# Tuning a minibinder against an acetoin dehydrogenase E2 subunit

The target is the acetoin dehydrogenase E2 subunit dihydrolipoyllysine-residue acetyltransferase from *Nocardia otitidiscaviarum*.

Target sequence: MTLRTRAVCPRGATLIISEVGPAHGRPVLLSPPLDIGLRALQPVMEGLASRGYRVFAGDHRGQGTNAVKRGHLDITLTGMTADAMSVIDGLGLRKPHVVGQGLGGLVALALAAWRPDLIASATAIAASAEADDHRETSASILDDLRGCRLPVLALSGAGERPTPHHISGAAVAAVPGGRQVTNVALGQLDVLIEHLEEQFAIADHASGDATDG

Starting binder: MERIEYVRLGKYLARVTFDPDGDVVSIEIEEDIPISEFWENYEEISEILIDGVEELRRRRRRR

This is the structural model for those sequences.
């Protein structure tokens, strides 16, 4: 398995984006959490790619290898979401499925709330603001999501307890296009990918619901 | 009109896209990287690309 590696340069940042999977595969954009960053999604990247998806992922501005370089501005959830929009546009991705973990889950939900025209679906895995700095924007994203008809999915693990940073799966499920699945064995890759593929199928069926008999 | 140049960034040959004003829009490493090599060298690969963008921008200012 090999990766194509790029940089996209929105608003003064240099964002390193890795692409893995068949060149004609259905595009999926992954958005990582803050703590471990892109490495947290390595199994998901490789698992989806082995299933024929064309998978794109990279660290957020100011995170990972970007954290100590260049004094990047706009290290905010809004800025990270704008970066994701720039990646979708700059790489010519046509309505990718978006999957995020932790804060990256909020980026996925923000794309669904603010630019549903750009993506096919959003999945948030254990969504969390991860820090006090992002709590207000997280609340704004959930508020703006209330009218969303795009398929949005919240996945949460067993025994998760609410924290000030935790994003309620019930709030996501209350949205017209929303669903949640709780008590997911998030550490079992096959289980996680099964839920992701179910979401992708729902979204792709809804967009093409008319004609294939 | 976007302009494309091929440059050497560390050990990688890269395809660089510039906007009409001469700023870097994107860089693509030409060779596919084996996935184990990517994860082993992720920090180095990222630094090569980030530093490459900055060097290309410095050259634009001198022109």
């Amino acid at each position: 398995m090999t990766l194509r590696t790029r940089a996209v340069c929105p608003r003064g940042a240099t964002l390193i984006i890795s692409e893995v999977g068949p060149a004609h595969g259905r595009p999926v954009l992954l958005s990582p959490p803050l703590d471990i960053g892109l490495r947290a999604l390595q199994p998901v990247m490789e698992g989806l790619a082995s299933r024929g998806y064309r998978v794109f992922a990279g660290d957020h501005r100011g995170q990972g290898t970007n954290a100590v370089k260049r004094g990047h501005l706009d290290i905010t959830l809004t800025g990270m979401t704008a970066d994701a929009m720039s990646v979708i546009d700059g790489l010519g991705l046509r309505k990718p499925h978006v999957v995020g973990q932790g804060l990256g889950g909020l980026v996925a939900l923000a794309l669904a709330a603010w630019r549903p025209d750009l993506i096919a679906s959003a999945t948030a895995i254990a969504a969390s603001a991860e820090a006090d700095d992002h709590r207000e924007t997280s609340a704004s994203i959930l508020d703006d999501l209330r009218g969303c008809r795009l398929p949005v999915l919240a996945l949460s693990g067993a025994g998760e307890r609410p924290t000030p940073h935790h994003i309620s799966g019930a709030a996501v499920a209350a949205v017209p296009g929303g669903r949640q699945v709780t008590n997911v064995a998030l550490g079992q890759l096959d289980v996680l990918i099964e839920h992701l593929e179910e979401q992708f199928a729902i979204a792709d069926h809804a967009s093409g619901d008319a004609t294939d008999g | 009109m976007e302009r494309i140049e091929y440059v050497r960034l560390g050990k990688y040959l890269a395809r660089v896209t510039f906007d009409p004003d001469g700023d870097v829009v994107s860089i693509e490493i030409e060779e596919d990287i084996p996935i184990s090599e990517f994860w082993e060298n992720y920090e180095e690969i990222s630094e090569i690309l980030i530093d490459g963008v900055e060097e290309l921008r410095r050259r634009r200012r001198r022109r």

All structures and binding outcomes here are computed rather than measured.

## 1. F38S+Y42W

Problem: In the binder's helix, F38 rests on target L3, while Y42 touches target L38 and hydrogen-bonds to D59. Does F38S+Y42W at least equal the starting design?

Solution: Yes, predicted binding is about the same, so the start remains the current lead. W42 gives up the hydrogen bond but spreads onto target T5, I16 and S18, perhaps offsetting the smaller S38.

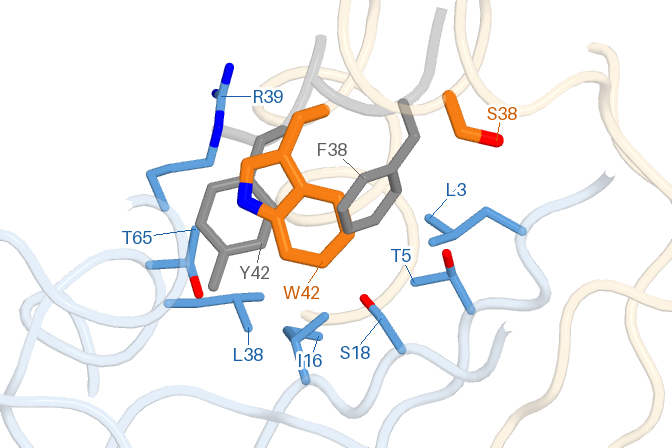
F38S+Y42W near target L3, T5, I16, S18 and L38, with old side chains gray, new ones orange and target residues blue. These views use one predicted model apiece and draw its polar contacts as dashes; a bond that most other predictions lack is treated as absent in the text.

## 2. I35S+S46T

Problem: Binder I35 lies against target M1, L3 and E46, and binder S46 hydrogen-bonds to target T65. Is complex formation favoured or disfavoured by I35S+S46T?

Solution: Favoured in the prediction, and this becomes the current lead. S35 hydrogen-bonds to target E46, plausibly suiting that carboxylate better than a hydrocarbon does. T46 keeps its hydrogen bond and also reaches target I16. Either substitution could be responsible.

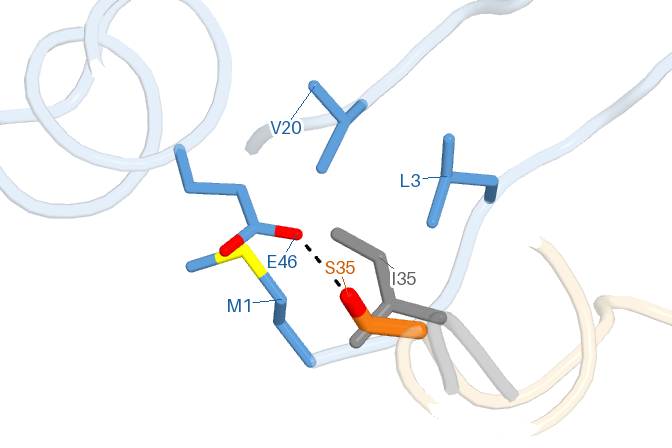
I35S beside target M1, L3 and E46.

## 3. W39Q+V53L

Problem: Binder W39 nestles among target L38, R39, Q42 and M45 and hydrogen-bonds to E46. Further along the helix, V53 touches target C9 and T14. Does W39Q+V53L loosen the binder's hold?

Solution: Yes, the predicted hold is much weaker. Q39 only grazes target Q42, and L53 loses C9. Removing the broad indole ring is the likeliest cause.

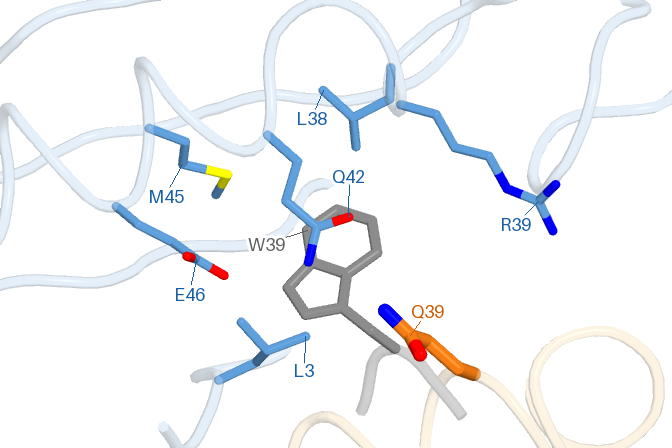
W39Q near target L38, R39, Q42, M45 and E46.

## 4. I29S+P34Y

Problem: Binder I29 pairs backbones with target T5 and leans on it, while loop residue P34 brushes target M1 and T2. What happens to binding with I29S+P34Y?

Solution: It is predicted to fall sharply. S29 adds hydrogen bonding to target T5 and Y34 meets T2, so the new contacts don't explain the drop. Losing a hydrophobic strand residue or a rigid proline may matter more.

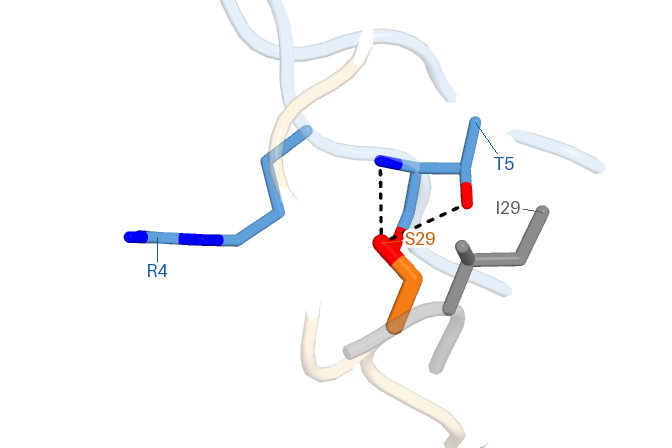
I29S beside target R4 and T5.

## 5. E28I+L49Q

Problem: On the binder's strand, E28 forms a salt bridge with target R6. In its helix, L49 touches target R6 and I16. Is E28I+L49Q at least as good as the current lead?

Solution: No, it is predicted to fall far short. I28 cannot pair with the arginine's charge, and Q49 leaves target I16 to hydrogen-bond with T5. Backbone pairing between binder V25 and target C9 also disappears. Both substitutions may contribute.

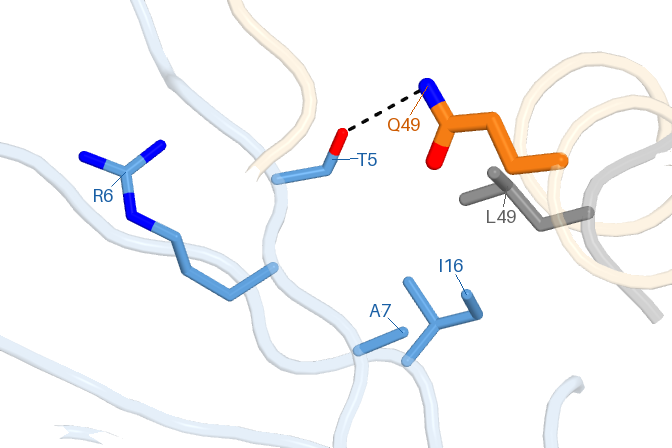
L49Q near target T5, R6, A7 and I16.

## 6. I27V+E28D

Problem: Binder I27 pairs backbones with target A7, next to the salt bridge from binder E28 to target R6. Does I27V+E28D favour or disfavour the complex?

Solution: The prediction favours it, making this the current lead. Both interactions survive with shorter side chains. Elsewhere, binder D51 gains a salt bridge to target K69 while binder D32 loses one to target R4. The contacts offer no clear reason for the gain.

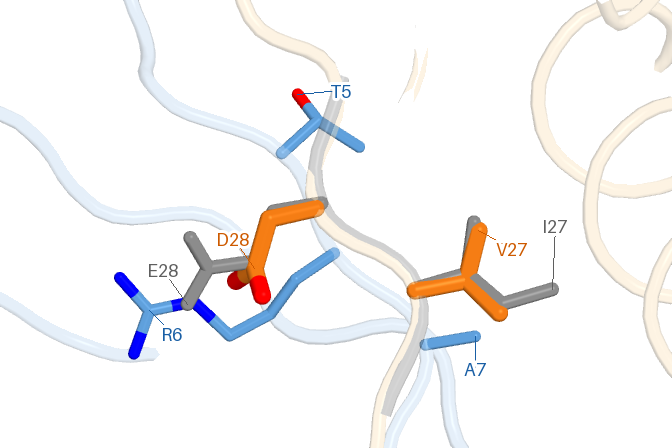
I27V+E28D alongside target T5, R6 and A7.

## 7. V24H+D28A

Problem: Binder loop residue V24 skims target C9, and binder D28 pairs with the charge of target R6. Does V24H+D28A reduce the hold on the target?

Solution: Yes, the modelled hold drops greatly. H24 remains peripheral, while A28 touches target R6 without a salt bridge, which points to the missing acid.

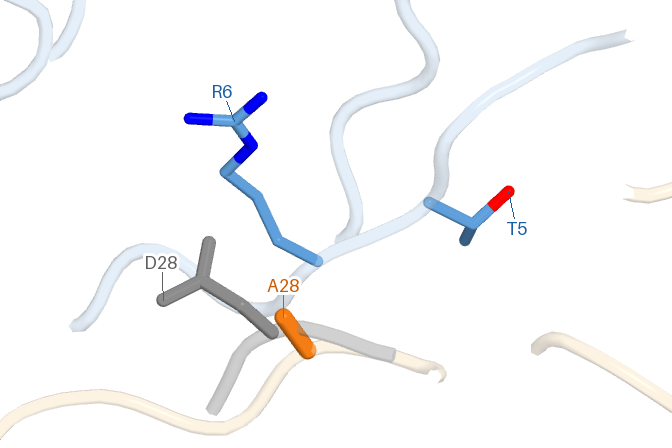
D28A beside target T5 and R6.

## 8. F38Y+I50A

Problem: Binder F38 covers target L3, T5 and S18, and binder I50 touches target I16, N66 and R70. What happens to binding with F38Y+I50A?

Solution: It is expected to stay put, and the current lead stands. Y38 adds a hydrogen bond to target S18, while A50 loses most of isoleucine's reach. The effects may cancel, or both may be small.

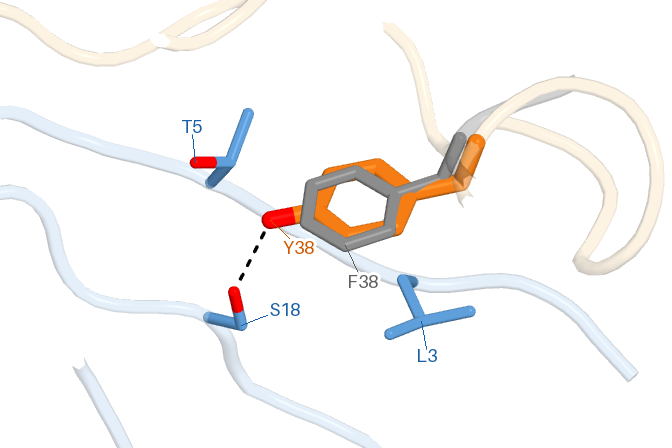
F38Y against target L3, T5 and S18.

## 9. T17V+E54D

Problem: Binder T17, in a strand, has no lasting target contact, while E54 in the helix forms a salt bridge with target R70. Does T17V+E54D measure up to the current lead?

Solution: Yes, it roughly matches the lead's predicted binding without replacing it. V17 stays off the interface and D54 keeps the salt bridge, suggesting that either acid serves.

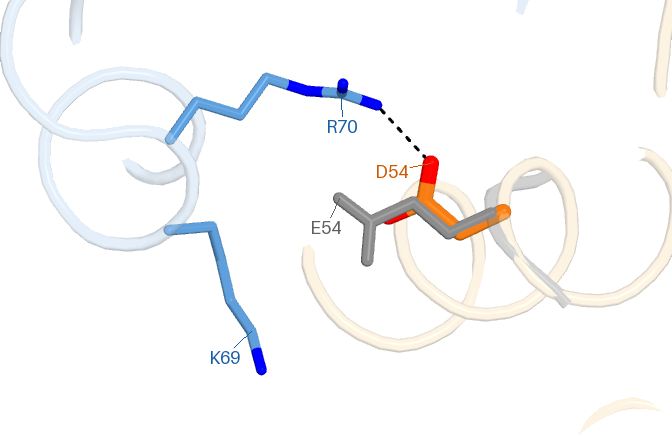
E54D near target K69 and R70.

## 10. I29D+L49W

Problem: Binder I29 sits against target T5, and binder L49 against target I16. Is complex formation helped or hindered by I29D+L49W?

Solution: Strongly hindered, in the prediction. D29 keeps the backbone pairing and W49 touches target T5 and I16, but binder F38 loses target T5 and binder V53 loses target C9. The large ring may crowd the interface, and aspartate generally suits strands poorly.

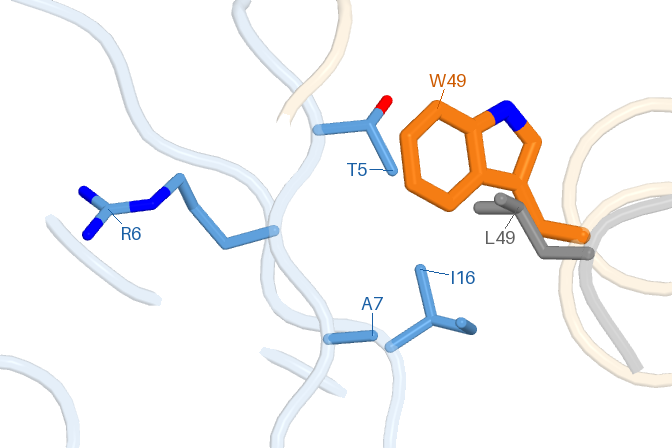
L49W near target T5, R6, A7 and I16.

## 11. S26P+E43D

Problem: Binder strand residue S26 lightly touches target A7 and V8, and helix residue E43 forms a salt bridge with target R39. Does S26P+E43D weaken the hold?

Solution: Yes, the predicted hold is reduced. The shorter D43 loses the salt bridge and touches target T65 instead. Proline, lacking a backbone NH, may also disturb the strand.

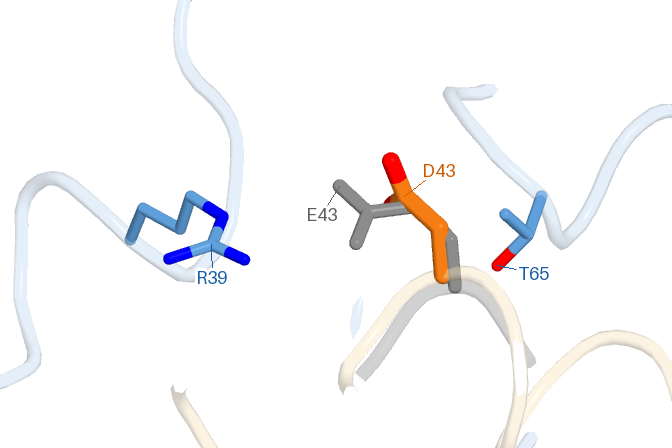
E43D near target R39 and T65.

## 12. D28G+Y42L

Problem: Binder D28 makes the salt bridge to target R6, while binder Y42 touches target L38 and hydrogen-bonds to D59. What does D28G+Y42L do to binding?

Solution: Predicted binding goes down steeply. G28 loses the salt bridge, and L42 touches target L38 and R39 but cannot bond to D59. The W42 variant tolerated losing that bond, so the missing acid or aromatic ring is a likelier cause.

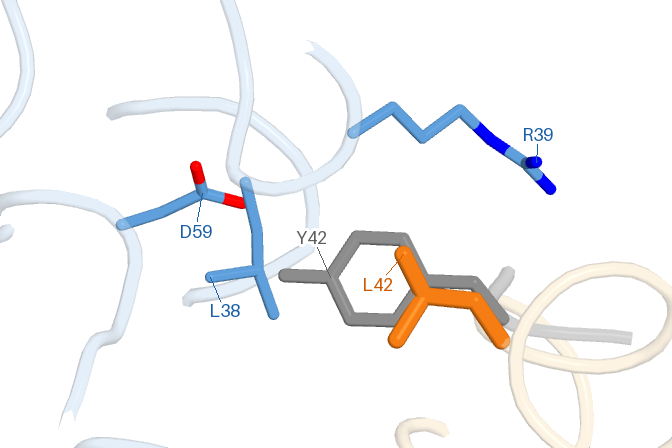
Y42L near target L38, R39 and D59.

## 13. L49Y+I50M

Problem: Binder L49 and I50 both meet target I16, and I50 also reaches target N66 and R70. Does L49Y+I50M at least match the current lead?

Solution: No, it is predicted to fall short. Y49 hydrogen-bonds to target T5 and R6, and M50 adds target T14, yet binder I29 no longer rests on T5. Tyrosine may be intruding on the paired strands.

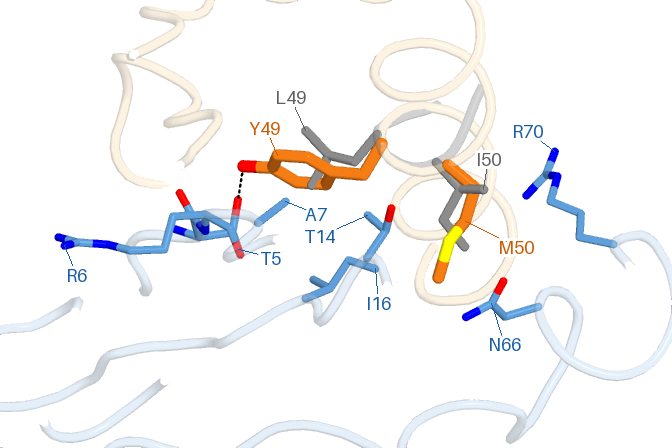
L49Y+I50M among target T5, R6, T14, I16, N66 and R70.

## 14. V27L+F38Q

Problem: Binder V27 pairs backbones with target A7, and binder F38 lies over target L3, T5 and S18. Is the complex favoured or disfavoured by V27L+F38Q?

Solution: Disfavoured, by prediction. L27 keeps its pairing and Q38 hydrogen-bonds to target L3 and T5, but binder I29 loses its backbone bond to T5. Glutamine may compete for that strand edge, though leucine could share the blame.

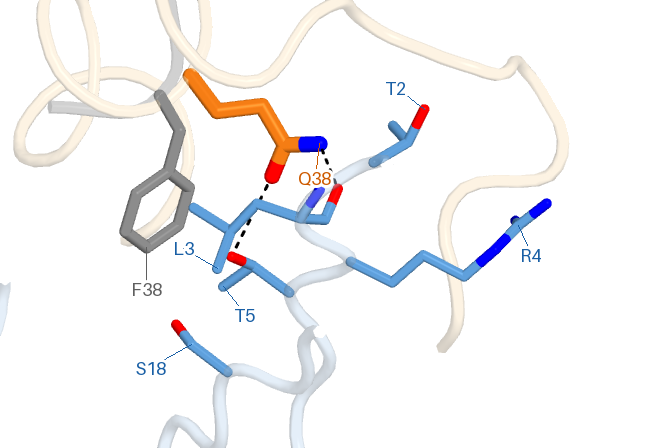
F38Q near target L3, T5 and S18.

## 15. I29V+P34F

Problem: Binder I29 contacts target T5, and binder P34 just reaches target M1 and T2. Does I29V+P34F lessen the hold?

Solution: Yes, the computed hold is weaker. V29 keeps isoleucine's contacts and F34 meets target T2, so these contacts don't explain it. As in variant 4, positions 29 and 34 change together, leaving the cause open.

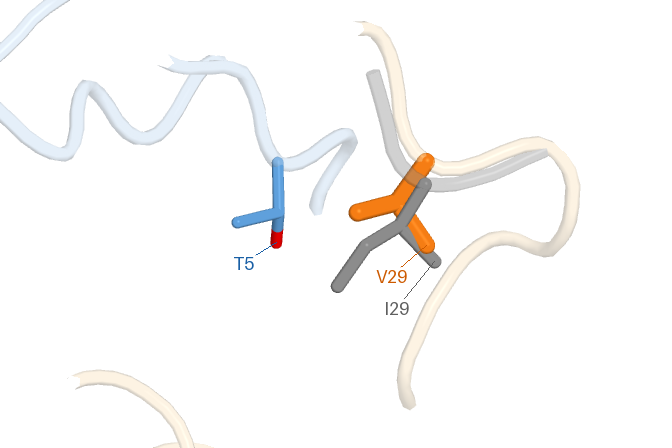
I29V beside target T5.

## What the target wants

The best design is variant 6, carrying I27V+E28D+I35S+S46T, with predicted binding far better than the start.

Final binder: MERIEYVRLGKYLARVTFDPDGDVVSVDIEEDIPSSEFWENYEEITEILIDGVEELRRRRRRR

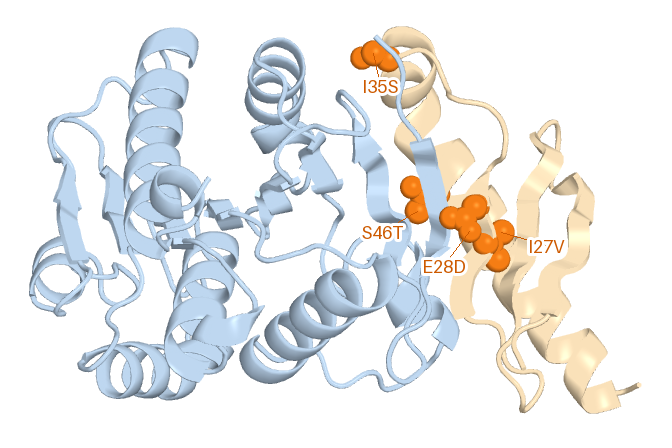
The final complex, with the target pale blue, the binder pale orange and side chains that differ from the start as orange spheres.

Substitutions came in pairs, so preferences at single positions are inferences. The predictions favour a binder whose residues 25, 27, 29 and 33 pair backbones with target C9, A7, T5 and L3. They favour valine at 27, isoleucine at 29 and especially an acid at 28 facing target R6: every variant without that acid fares far worse.

Along the binder's helix, they favour serine at 35 and tryptophan at 39 beside target E46, an aromatic at 42 against target L38, and threonine at 46 and leucine at 49 against target I16. Glutamate suits 43, opposite target R39, and either acid suits 54, opposite R70. Positions 38 and 50 appear more forgiving.

The predictions argue against polar or bulky replacements at 49, polar residues at 29, glutamine at 38 or 39, proline at 26 and aromatics in place of P34. Extra hydrogen bonds to target T5 repeatedly accompany weaker predicted binding, so preserving the strand pairing and its surrounding packing looks more valuable than adding contacts.